Recognising a mixed apolar and acidic surface on a histidine kinase

The site on this histidine kinase from Chloroflexota posed a double chemical problem. Its helices carried methionine, leucine and phenylalanine side chains, which favor burial, close to carboxylates, which are costly to strip of water without a polar partner.

The target, possibly one domain of the kinase: MPNIDQATFDNLKQMSGEDFINELIDTCLEDAPKLVMELRAALAAQDSDSFRRAAHSLKSNAATFGALGVAELAKELETLGRENRLTDAGNRLTVLDEAVKSACSELRGLKS

The starting minibinder, of 71 residues: DEEDEEDDEREQRLSLFFLVLNFLSRYVRRKRKKGKRGFNREKVRQMIKRASYYFGDDEVADYFLEVFFNQ

A model of the two together, with the target as the first chain:
């Protein structure tokens, strides 16, 4: 199954235009791995506020580009941060990291 | 019932519009922090205008153009 919802990505591309979409993709490709690293650091530090903020940013970026599975995982993590329940994260960060890598690989292939 | 469906669809369109605006705000902030003069201000402006046309809310778009580019 594709990691990027085609209708969502096509809407973004139509709004950005062919000349701008690649720059937006590059911004997302740069940000997503950094946000995963921020989530890992916040979890290790038990910093719920930093965890919530990084999860929120990843959720927003993922939803914009149509990475809806990543967005749902990030939404779950945002809730854990908001509720100060980082000990309940389980393996979600590992699952998220794999989903982010898959979505980023697909986004890279969508560049012209 | 039709009014409820139109309200739900309008709320969904507004949610997508704000999602795009939020992403663009982060993009602009990051380019400004890096000291880059050459971020595509005109492309951002055009994208906001296209999004407002697609979602049917020119007043919100005009507000965000003022906030983005007059600060």

Each trial made one or more swaps in the best binder so far, the incumbent, and was compared with it. All structures and effects on binding were computed rather than measured.

Trial 1. Arg26His was predicted to boost binding and gave a new incumbent. In the binder's first helix, arginine had hydrogen-bonded to target Ser57, whereas histidine bonded to target Asp31. The compact ring may have suited this polar spot better, although binder Leu19 lost contact with target Thr64.

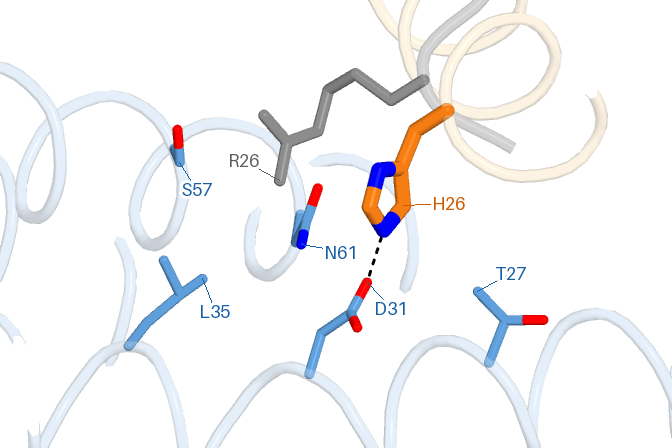
Arg26His near target Asp31, Ser57 and Asn61, with the old side chain gray, the new one orange and target residues blue. Only one of the repeated predictions is pictured each time, with dashes for its possible hydrogen bonds; the text follows the consensus of the predictions, so the two can differ.

Trial 2. Tyr27Phe/Met47Leu/Arg50Lys was expected to reduce affinity sharply, and no reliable pose emerged. Binder Tyr27 had hydrogen-bonded to target Glu23. On the binder's second helix, Met47 had nestled among target Met15, Ser16, Phe20 and Leu24, while Arg50 had bonded to the backbone of target Met15. Each swap looked conservative, but their effects could not be separated here.

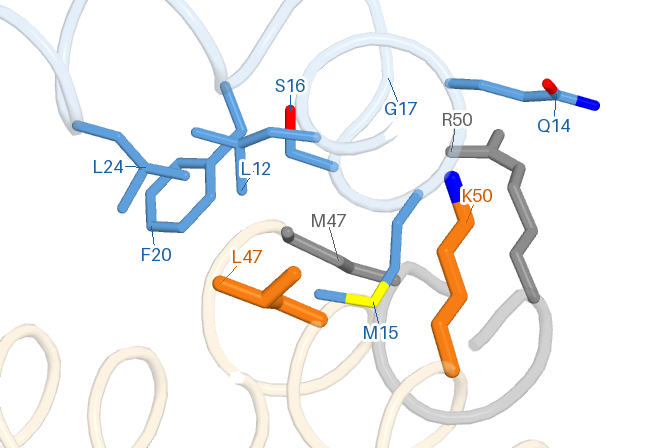
Met47Leu and Arg50Lys beside target Met15, Ser16, Phe20 and Leu24.

Trial 3. Leu19His left predicted binding about the same and was not kept. Like leucine, this first-helix histidine lay against target Ser60 and Ala63. It added a hydrogen bond to Ser60 and a backbone one to target Thr64, but binder His26 lost its bond to target Asp31, perhaps cancelling the gain.

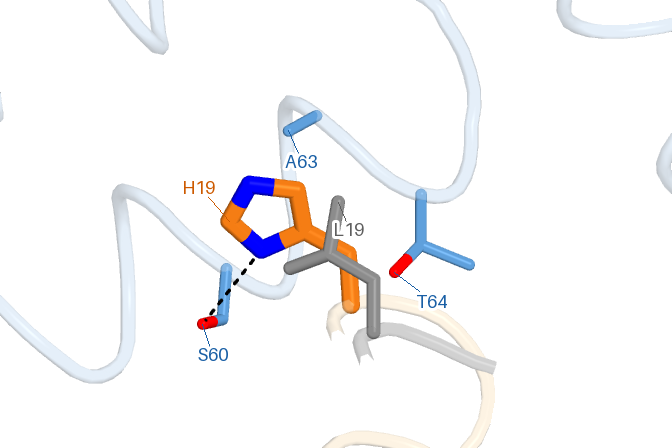
Leu19His with target Ser60, Ala63 and Thr64.

Trial 4. Lys31Arg/Met47Gln was predicted to diminish binding greatly, leaving the complex uncertain. Arginine could in principle have preserved the salt bridge from binder Lys31 to target Glu23. Suspicion therefore fell on glutamine, which resembles methionine in length but would bring a polar amide into a largely apolar patch.

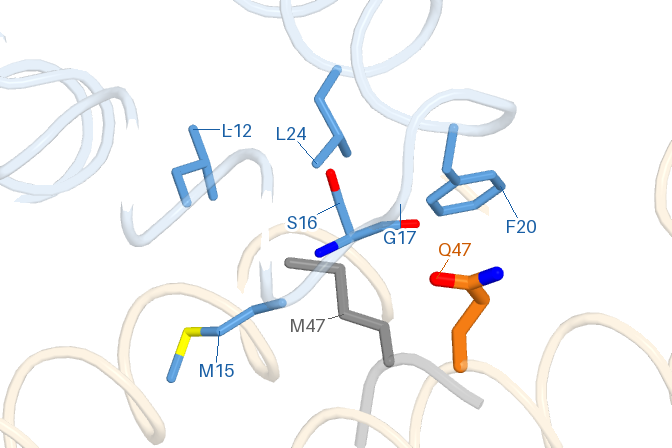
Met47Gln among target Leu12, Met15, Phe20 and Leu24.

Trial 5. With Phe23Thr/Met47Ile/Arg50Gln, expected affinity fell steeply, and the binder could not be placed with confidence. Its Phe23 had reached from the first helix to target Leu24, Thr27, Cys28, Asn61, Thr64 and Phe65. A small threonine probably could not fill that space, though both second-helix swaps may have contributed.

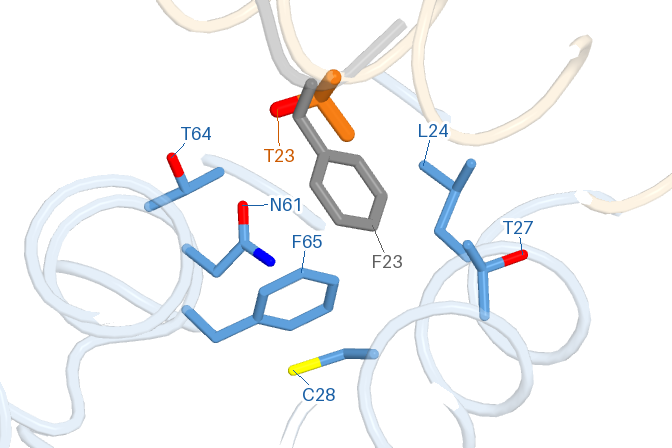
Phe23Thr, laid onto the earlier pose, with target Leu24, Asn61, Thr64 and Phe65.

Trial 6. Arg30Lys/Arg50Pro/Phe55Tyr severely diminished predicted binding and yielded no dependable structure. Binder Arg30 had paired with target Glu30 and Asp31, while binder Arg50 and Phe55 had touched target Met15. Proline, which lacks a backbone amide hydrogen, may have disrupted the second helix, but it was not tested alone.

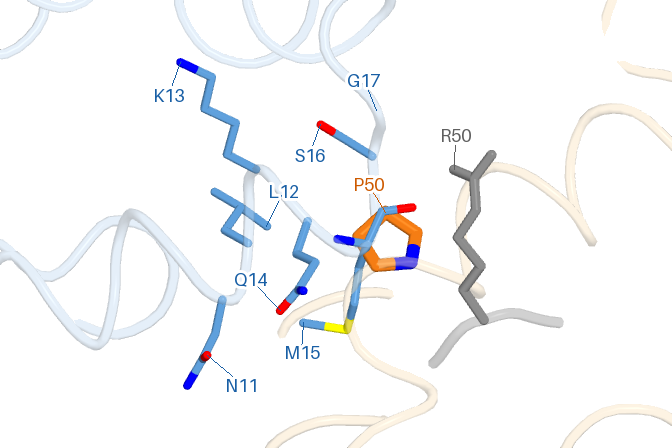
Arg50Pro, superimposed on the earlier pose, near target Gln14, Met15 and Ser16.

Trial 7. Tyr27Phe by itself was expected to reduce affinity greatly, with no trustworthy pose. The tyrosine had rested on target Phe20, Glu23 and Leu24 and hydrogen-bonded to Glu23. Since only the hydroxyl was removed, that bond probably anchored the ring where apolar and acidic surfaces met. This swap could have accounted for the loss in trial 2.

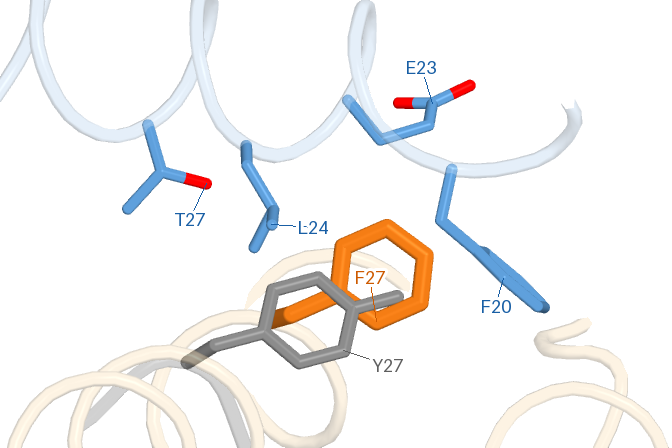
Tyr27Phe with target Phe20, Glu23, Leu24 and Thr27.

Trial 8. Leu19Arg/Arg30Lys made little difference to predicted binding, and the incumbent stood. Binder Lys30 preserved the salt bridges to target Glu30 and Asp31. Binder Arg19 lay against target Ala63 and Thr64, leaving Ser60, and binder Val20 gained contact with target Leu12. Either cation apparently served the acidic pair.

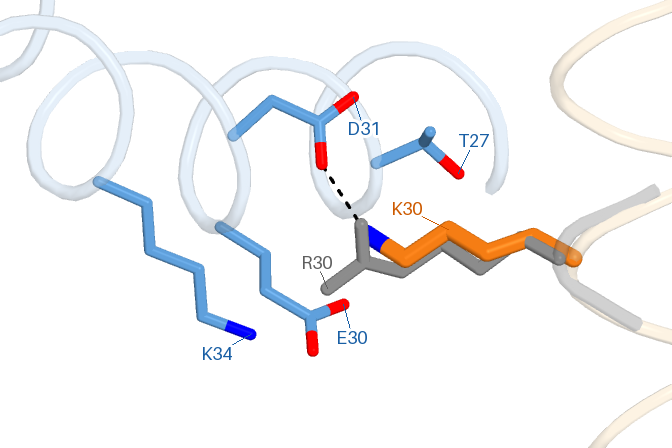
Arg30Lys near target Thr27, Glu30, Asp31 and Lys34.

Trial 9. Arg30His/Val44Thr/Phe55Val was expected to enhance affinity, and all three swaps were carried forward. Binder His30 replaced the salt bridges with hydrogen bonds to target Glu30 and Asp31, met target Thr27, and avoided arginine's close approach to the like charge of target Lys34. On the second helix, Thr44 only grazed target Phe20, and Val55 gave up target Met15. Meanwhile binder Leu16 and Tyr54 settled against that methionine, and binder Met47 reached target Leu12. Relief of repulsion and repacking were both plausible causes, but no swap was isolated.

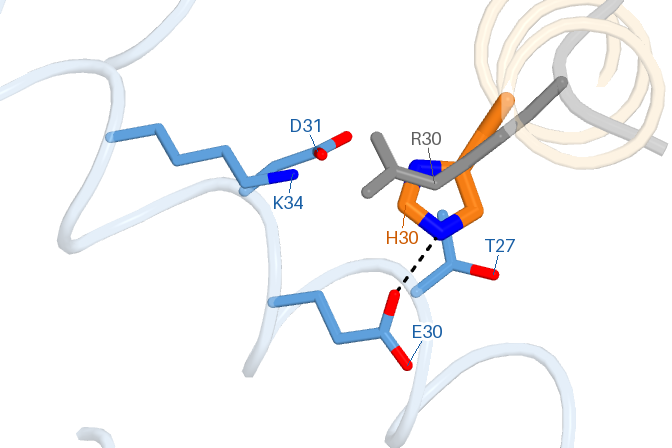
Arg30His near target Thr27, Glu30, Asp31 and Lys34.

Trial 10. Arg50Lys was neutral for predicted affinity and was set aside. Lysine still touched target Met15 but lacked arginine's hydrogen bonds to the backbone of Met15 and Ser16. The salt bridge from binder Lys31 to target Glu23 also lapsed, suggesting that these polar links added little net stability.

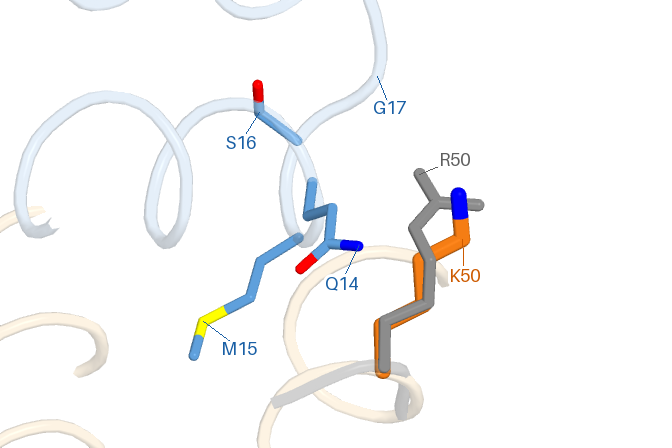
Arg50Lys beside target Gln14, Met15, Ser16 and Gly17.

Trial 11. Ala51Arg was predicted to diminish binding drastically, and no convincing complex remained. The alanine had sat on the binder's second helix directly against target Met15. A long, charged side chain probably had neither room nor a partner where a methyl group had fitted.

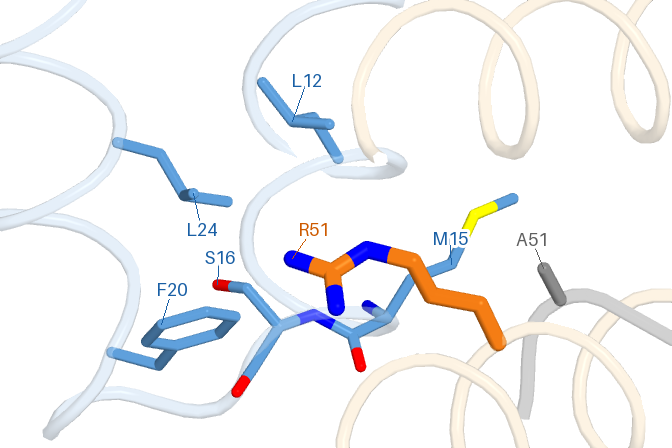
Ala51Arg, laid onto the earlier pose, among target Leu12, Met15 and Phe20.

Trial 12. For Val20Leu/Asn40Tyr/Tyr54Trp, the prediction was a large drop in affinity and an unresolved pose. Binder Val20 had brushed target Leu12 and Met15, and Asn40, in a binder loop, had skimmed target Phe20 and Glu23. Binder Tyr54 had hydrogen-bonded to target Asn11 and leaned on Met15. All three swaps added bulk, so crowding was a possible cause.

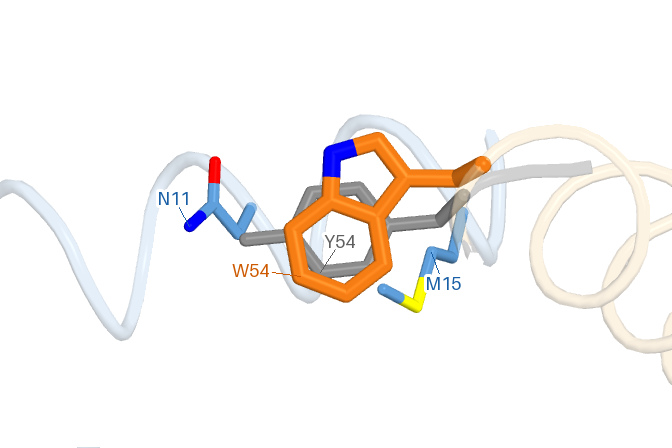
Tyr54Trp, overlaid on the earlier pose, with target Asn11 and Met15.

Trial 13. Leu16Ile/Leu24Asn/Lys43Leu was expected to reduce affinity heavily, with the binder's placement left in doubt. Binder Leu16 had contacted target Met15, binder Leu24 and Lys43 had covered target Phe20, and the lysine had paired with target Asp19. A polar asparagine beside Phe20 may have been costly, but the altered branching and lost charge could not be excluded.

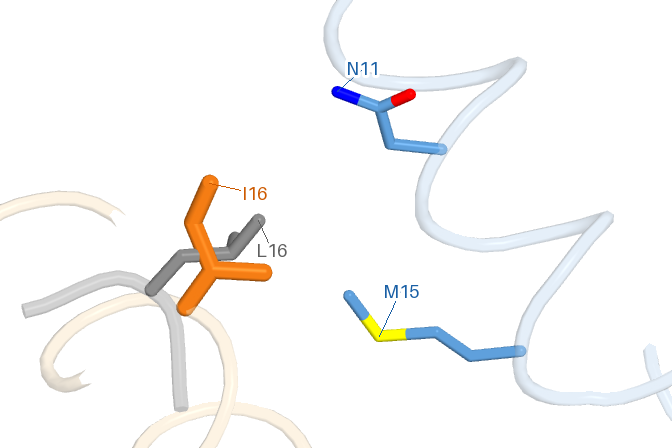
Leu16Ile, superimposed on the earlier pose, with target Asn11 and Met15.

Trial 14. Arg50Ser scarcely altered predicted binding and was not adopted. Serine kept contact with target Met15 without the backbone hydrogen bonds. Binder Lys31 and Lys43 also lost their salt bridges to target Glu23 and Asp19, respectively. Water may have compensated for these missing partners.

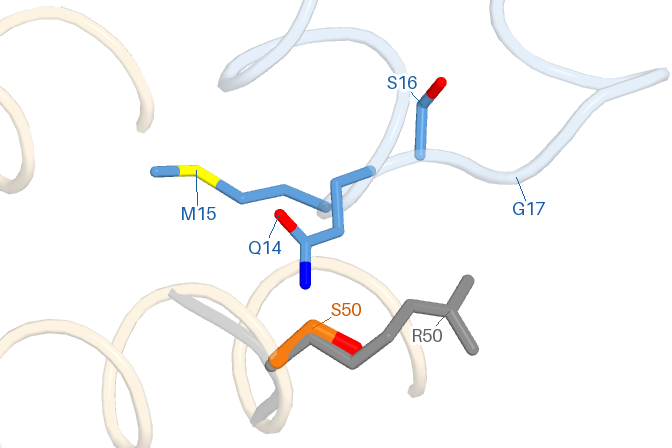
Arg50Ser beside target Gln14, Met15, Ser16 and Gly17.

Trial 15. Ser52Ala/Tyr54Asp was predicted to boost binding, and both swaps entered the incumbent. Binder position 52 made no lasting target contact in either form, and Asp54 hardly reached target Asn11 and Met15, which tyrosine had engaged. Binder Leu24 gained contact with the target's own Leu24, while binder Lys43 lost its bridge to target Asp19. These contacts did not readily explain the gain, although alanine may have steadied the second helix.

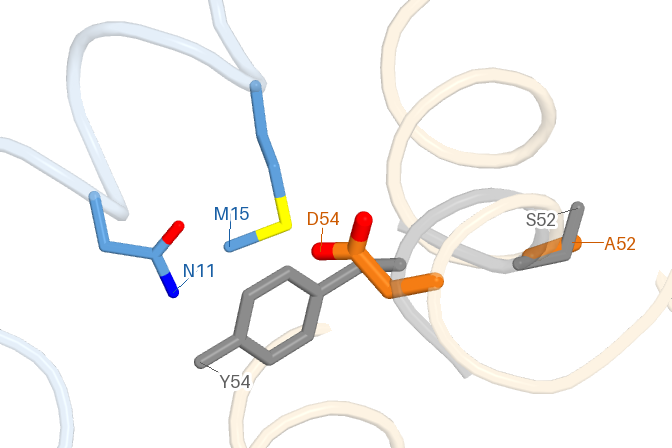
Ser52Ala and Tyr54Asp with target Asn11 and Met15.

Trial 16. Asn22Asp was expected to reduce affinity markedly. Yet this first-helix aspartate formed a hydrogen bond to target Ser60, which asparagine had only grazed. Other contacts shifted both ways, with binder Phe23 losing target Thr27 and Cys28, and binder Leu24 losing target Phe20. The added charge may have been unwelcome opposite an acidic surface, or may have disturbed the central packing.

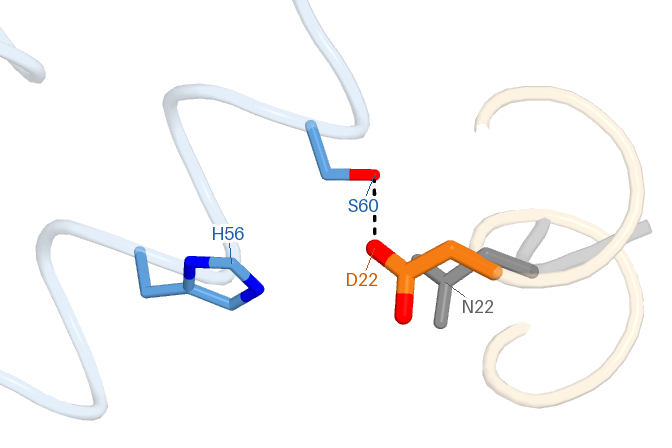
Asn22Asp near target His56 and Ser60.

Trial 17. Lys34Arg/Met47Leu strongly diminished predicted binding. Binder Arg34 retained the salt bridge to target Glu30, but Leu47 touched only target Met15 and Phe20, forfeiting Leu12, Ser16 and Leu24. Binder Val20 and Leu24 lost packing too. Branched leucine probably could not follow the path of flexible methionine, although that swap was not isolated.

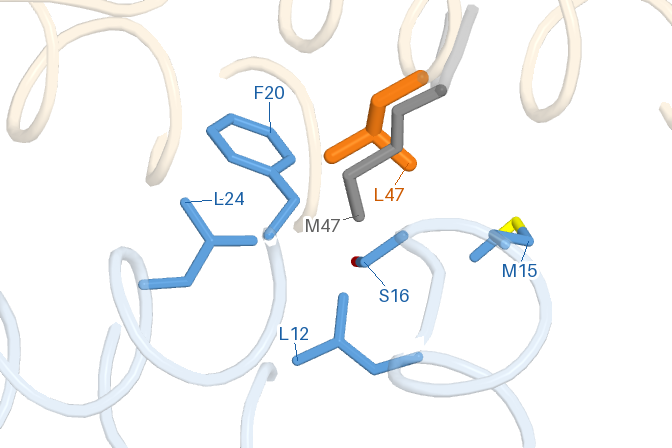
Met47Leu among target Leu12, Met15, Ser16, Phe20 and Leu24.

The best design came from trial 15 and carried Arg26His/Arg30His/Val44Thr/Ser52Ala/Tyr54Asp/Phe55Val. It was predicted to bind far better than the starting design, through a confidently modelled interface.

Its sequence: DEEDEEDDEREQRLSLFFLVLNFLSHYVRHKRKKGKRGFNREKTRQMIKRAAYDVGDDEVADYFLEVFFNQ

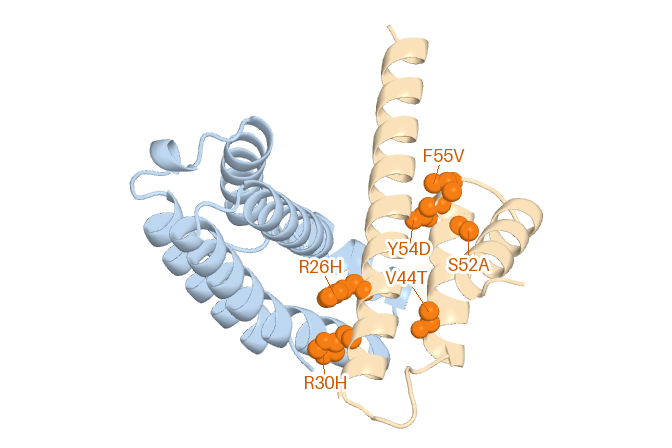
The final complex, with the target pale blue, the binder pale orange and side chains that differ from the start as orange spheres.

The predictions favored a closely fitted apolar core with hydrogen-bonding groups along its acidic edge. On the binder, that meant an aromatic Phe23 against target Leu24 and Phe65, a Tyr27 whose hydroxyl reached target Glu23, and a flexible Met47 among target Leu12, Met15 and Phe20, supported by apolar binder Val20 and Leu24. The evidence was direct for Tyr27, whereas Phe23 and Met47 were changed only alongside other residues. Binder His26, His30 and Lys34 suited the target's Glu30 and Asp31, while binder positions 19 and 50 tolerated several side chains. The predictions argued against removing the hydroxyl of binder Tyr27 and against arginine at 51 or aspartate at 22. Less certainly, they disfavored shrinking Phe23, replacing Met47 or putting proline in the second helix.